# Designing a minibinder against a Cytophagales DNA-binding protein

The target is a DNA-binding protein from Cytophagales, or possibly one domain of it.

Target sequence: MVTAVEELRTLGNTALLRLPKTAFFCSRDYPGSIERIVYLWAMEQRQLGYCVLSGFHSRLEQAIFRFLRRGMQQPIVYALGRGIQPSMPLDYERDLQLGRLLFLTPFEPDVTTVTQETANIRNLLITDLADRFFVPYMRPGGNVERLLHSEAARGKPLLTLNLPGNQALLQPGVRVYRPPGLLGGGRVSL

Our 66-residue minibinder meets it with two helices.

Starting binder sequence: SEEEEIYLEIVLQILQRLELRLKREARELRRAGEIKQAKSLEKHVKKIQKKIKRVKRRLRAVRRRR

In silico complex, binder last:
């Protein structure tokens, strides 16, 4: 009966909202050949302690979430396309206790499934929160392209991969991720 | 506390930006003739507007105690 208006629902360390955040999106039909470079990027985020923001919905995004969790301290902000569910405090207990994880959602707990509509709302929230983007693959005409063309993404730095399939994304001002290493000049211990 | 005020300011910005984006998207859906989708999205906007009002009220209360 109580109809209290709830603010943004969160579970975890809300101080992470103050960090600069890299939003991670990848279209689901990505070429498998990019997986190694995406893991190198993820390892760099882990090494440098940069906050990664994502819905972690697709297969690659979930794999990267698991990889990031192997590190103890690198911050993760996980946006949900549904309300926070009762099992999440226990399922993610270690990450929450470490203060490295924050779930956030505009949805109430009675939204128990992710739909196309709630996923779209989640992705707009991510895009607004982001300070910059890493999009290793973008399907032309797909949902990620629409997000990157939205006002919420305007003026924010975008990092991608130099792939034939990314021609629509490789516009002036878009940067190409170069893994740290022997030829790149950067230094990240893997 | 000061930490509570900062948190509420961040939440307010998040909700206000999301409201603006969803309103714009609903208008675009209506222009495209997707009326059912637009109405569904507008229901989410109303829920967010209620959250904004609550956050503003809480923020005013926290600021008065400082």

The site combines a hydrophobic helical patch, including target I121, L124 and L125, with acidic residues such as E7, E108, E117 and D128. Every structure and binding outcome here comes from computation rather than experiment. Each round changes the binder and compares the result with the incumbent, the best design so far.

## Round 1

Problem: Up, down or flat: how does E25L affect predicted binding?

Solution: Up, and the change is kept. In helix 1, binder E25 rests against target L124, while the new leucine only grazes it. With no contact gained, the benefit may come from removing a charge beside a hydrophobic surface.

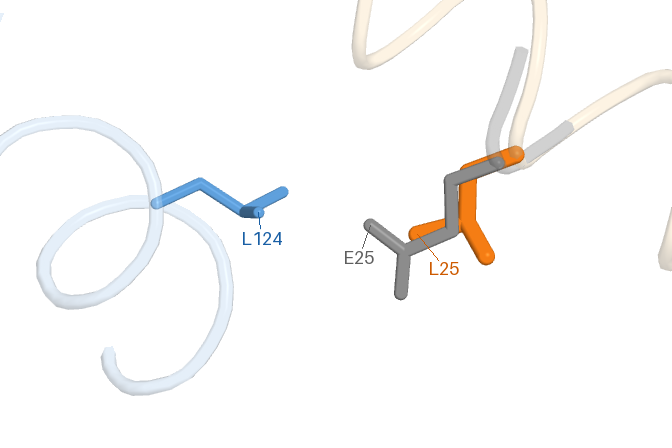
E25L beside target L124, with the old side chain gray, the new one orange and the target blue. Only one of the repeated predictions is pictured each time, with dashes for its possible hydrogen bonds; the text counts only contacts that most of the models share.

## Round 2

Problem: With R17Y/L18W/K51H, would you predict a stronger or weaker binder?

Solution: Much weaker. In the incumbent, binder R17 forms a salt bridge with target D128, binder L18 lies against target P106 and I121, and binder K51 pairs with target E108. The variant cannot be placed reliably. Lost charges or tryptophan's bulk could be responsible, but we cannot separate them.

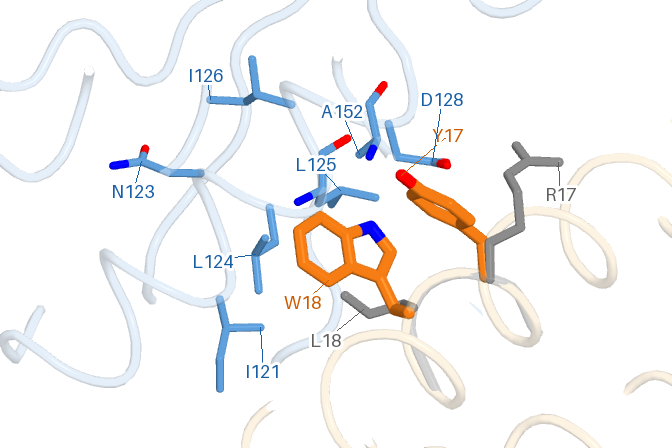
L18W and R17Y overlaid on the incumbent's pose, near target I121, L124, L125 and D128.

## Round 3

Problem: Is predicted binding diminished in the I10V variant?

Solution: Yes. Binder I10, in helix 1, leans on target R18, whereas valine makes no lasting contact. One carbon shorter, it probably cannot reach.

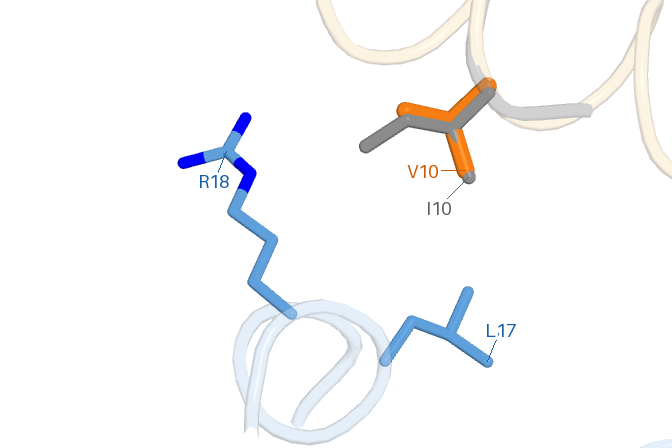
I10V with target L17 and R18.

## Round 4

Problem: Is I6D expected to undermine what the incumbent does well?

Solution: No, it builds on it and is kept. Near the start of helix 1, isoleucine and aspartate both merely brush target R18. Opposite charges might attract here, but the contacts do not explain the gain.

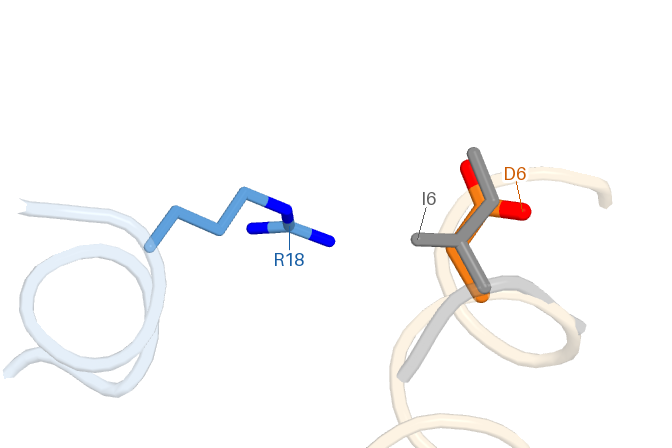
I6D near target R18.

## Round 5

Problem: Is R17H predicted to bind worse than the incumbent?

Solution: Yes, so the arginine stays. Both side chains touch target D128, but histidine replaces the salt bridge with a hydrogen bond. With nothing else changed, losing the charge pair plausibly costs something.

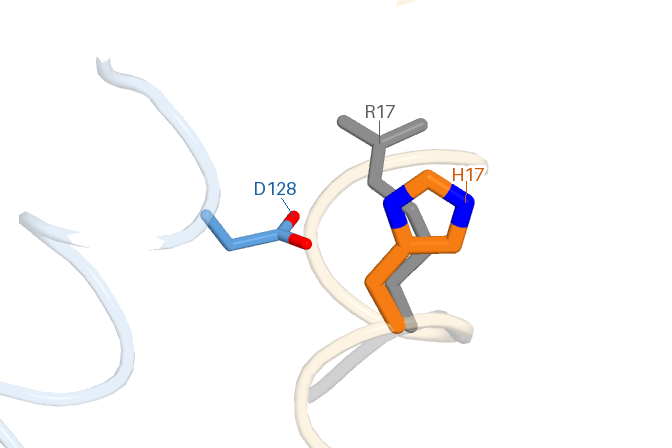
R17H beside target D128.

## Round 6

Problem: Does L22M send predicted binding up, down or nowhere?

Solution: Up, giving a new incumbent. Methionine keeps this helix 1 position against target I121, and binder L18 gains contact with target L125, although binder S40 and L41 lose hydrogen bonds to target E117. A flexible hydrophobic side chain may let the helix settle better.

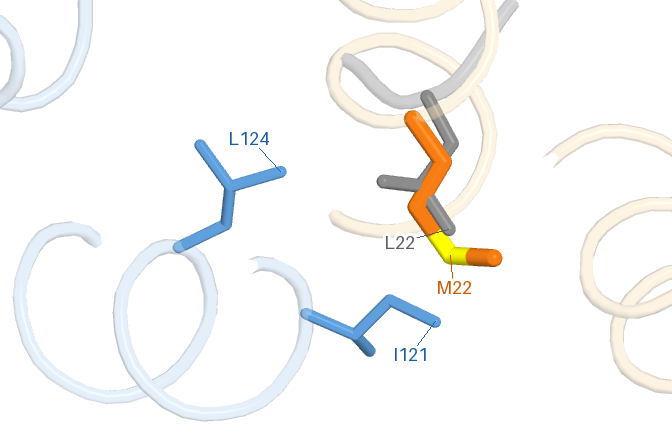
L22M with target I121 and L124.

## Round 7

Problem: Would you expect K51R to make a stronger or weaker binder?

Solution: Much weaker. From helix 2, binder K51 hydrogen-bonds to the backbone of target E6 and E7. Arginine keeps the salt bridge with target E108 but loses those bonds, reaching the backbone of target P106 instead. Charge alone seems insufficient, and lysine's slimmer tip probably fits these loops better.

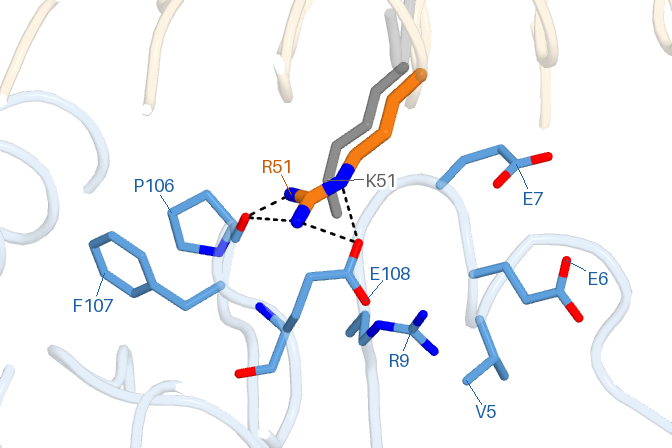
K51R among target E6, E7, R9, P106 and E108.

## Round 8

Problem: Does R54K diminish predicted binding?

Solution: No, it is about the same, and the incumbent stays. Lysine still rests on target E7 but loses the salt bridge. That bridge may be dispensable because binder R58, a turn further along helix 2, also pairs with this glutamate.

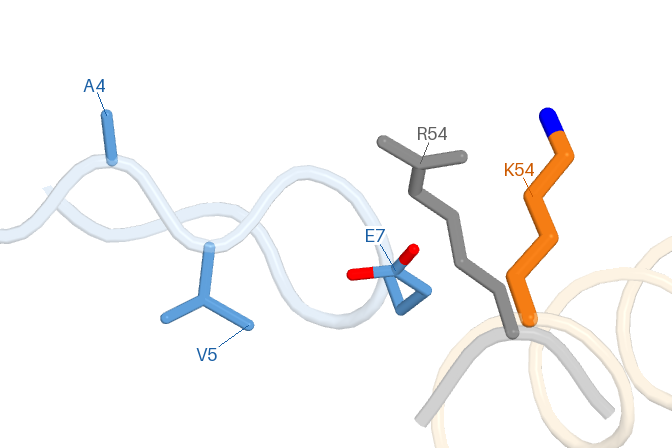
R54K with target A4, V5 and E7.

## Round 9

Problem: Does K43Q undermine the incumbent's modelled binding?

Solution: No, it keeps pace but is not adopted. Neither side chain at this helix 2 position holds a contact with the target. Binder R54 gains a hydrogen bond to the backbone of target V5, without evident benefit.

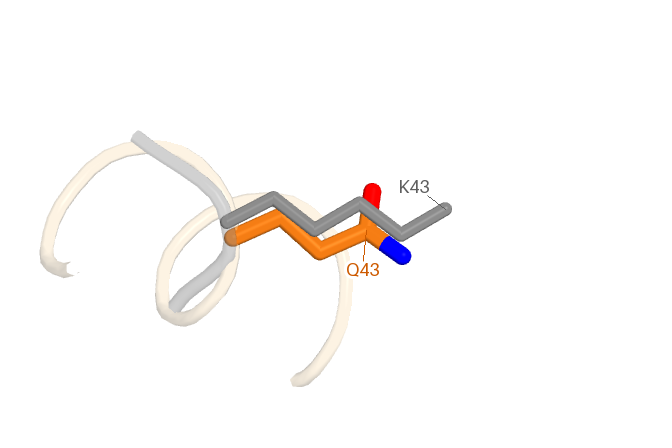
K43Q, with no target residue close enough to draw.

## Round 10

Problem: Is Q37R a worse binder than the incumbent in the prediction?

Solution: No, it is about equivalent, and glutamine stays. In helix 2, binder Q37 skims target Q116 and E117. Arginine hydrogen-bonds to the first and forms a salt bridge with the second. Such polar contacts may only repay the cost of displacing water.

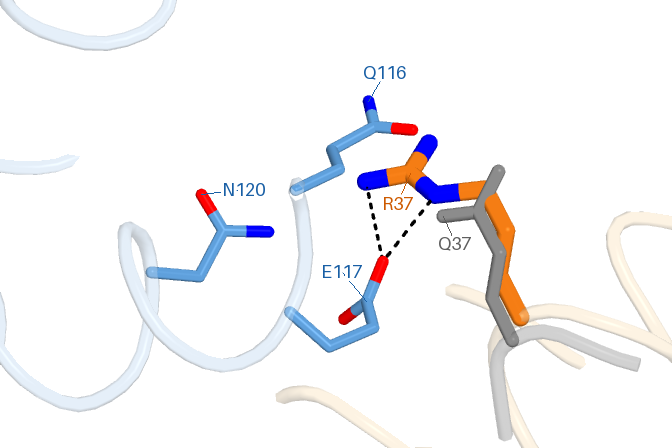
Q37R with target Q116, E117 and N120.

## Round 11

Problem: Up, down or flat: what is predicted for L18V/M22F/L25M?

Solution: Far down. In the incumbent, binder L18 covers target P106, I121 and L125, binder M22 meets target I121, and binder L25 now touches target N120. The variant has no dependable bound arrangement. All three replacements are hydrophobic, so shape probably matters, though no single change can be blamed.

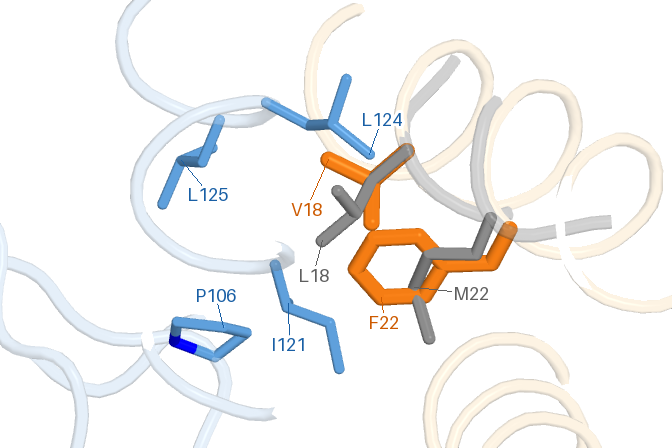
L18V and M22F with target P106, I121, L124 and L125.

## Round 12

Problem: Is the I48M variant expected to be stronger or weaker?

Solution: Weaker. At this helix 2 position, both side chains hardly reach target P106, so the local contacts offer no explanation. Binder R58 loses its salt bridge with target E7, perhaps because the helix shifts.

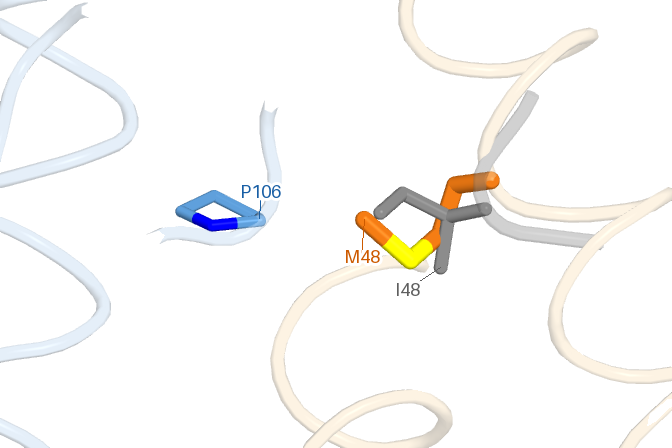
I48M near target P106.

## Round 13

Problem: Is computed binding diminished by M22E?

Solution: Yes, greatly. Glutamate still lies against target I121, but binder L18 loses target L125 and binder R21 loses target L124. New contacts between binder H44 and target P106 do not compensate. The likely cost is placing a charge on a hydrophobic patch that accepts leucine and methionine.

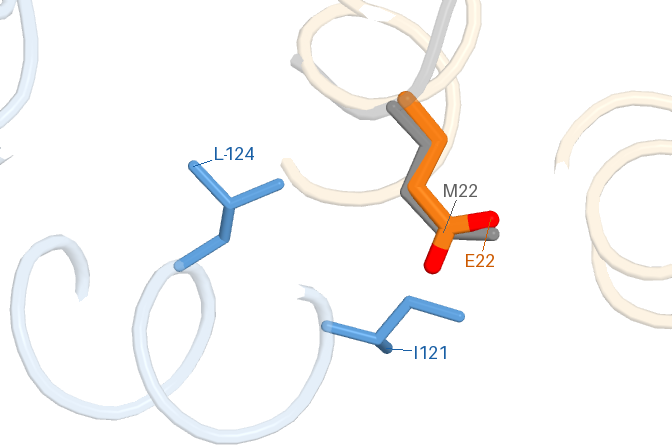
M22E with target I121 and L124.

## Round 14

Problem: Would you expect R24K to undermine the incumbent's binding?

Solution: No, it keeps pace, and the incumbent stays. In helix 1, binder R24 only grazes target E151, and lysine makes no consistent contact. Binder R21 also loses its salt bridge with that glutamate, suggesting that pairing there contributes little.

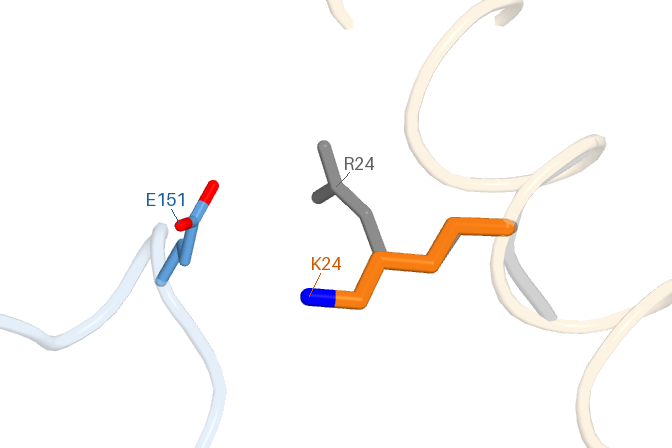
R24K near target E151.

## Round 15

Problem: Is I10S/L18I/R21H predicted to be worse than the incumbent?

Solution: Yes, far worse. Serine gives up a faint contact with target R18. Binder I18 keeps target L125 and touches D128 but leaves P106 and I121. Binder H21 lacks arginine's salt bridges with target D128 and E151. Helix 1 apparently loses both packing and charge pairing, in shares we cannot assign.

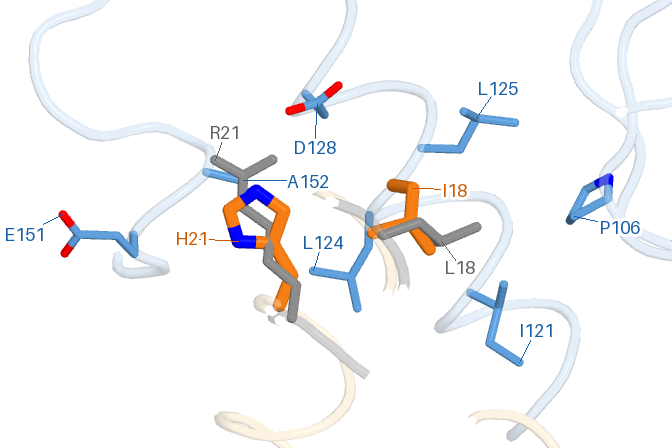
R21H and L18I with target P106, I121, L125, D128 and E151.

## Round 16

Problem: Does R17N/R24E/H44Q move predicted binding up, down or not at all?

Solution: Up, and all three are kept. Binder N17 trades the salt bridge with target D128 for a hydrogen bond, and binder E24 still only grazes target E151. In helix 2, binder Q44 keeps target I121 but leaves F107. Elsewhere, binder L25 settles on target L124, binder S40 regains its hydrogen bond to target E117, and binder R21 exchanges its E151 salt bridge for packing.

Histidine made the same trade at position 17 and fared worse. Asparagine may fit better, or its companions may offset a loss. No change can take the credit alone.

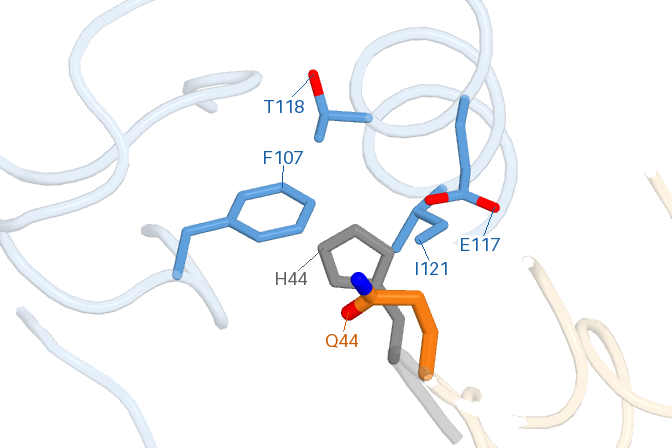
H44Q with target F107, E117, T118 and I121.

## What this target wants

The best design carries I6D/R17N/L22M/R24E/E25L/H44Q. It has a confidently modelled interface and is predicted to bind far better than the starting design.

Final binder sequence: SEEEEDYLEIVLQILQNLELRMKELARELRRAGEIKQAKSLEKQVKKIQKKIKRVKRRLRAVRRRR

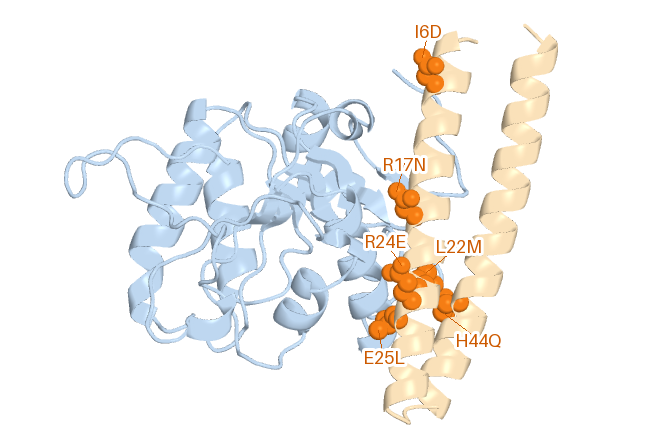
The final complex, with the target pale blue, the binder pale orange and side chains that differ from the start as orange spheres.

The predictions favor a hydrophobic face on helix 1. Binder L18 sits among target P106, I121, L124 and L125, with methionine preferred at binder position 22 and leucine over glutamate at 25. Binder I10 is favored over valine for reaching target R18, and aspartate over isoleucine at position 6. Binder Y7 and I14 extend the face but are never varied.

Among polar contacts, the predictions favor lysine at binder position 51, bonding to the target's loop backbone and E108. At target D128, the best design pairs a salt bridge from binder R21 with a hydrogen bond from binder N17. Binder R54 and R58 flank target E7, while the single changes at positions 24, 37, 43 and 54 make little difference.

The predictions argue against glutamate at binder position 22, arginine at 51, methionine at 48 and histidine at 17. Replacing binder L18 also looks risky, although it is only ever changed alongside other residues.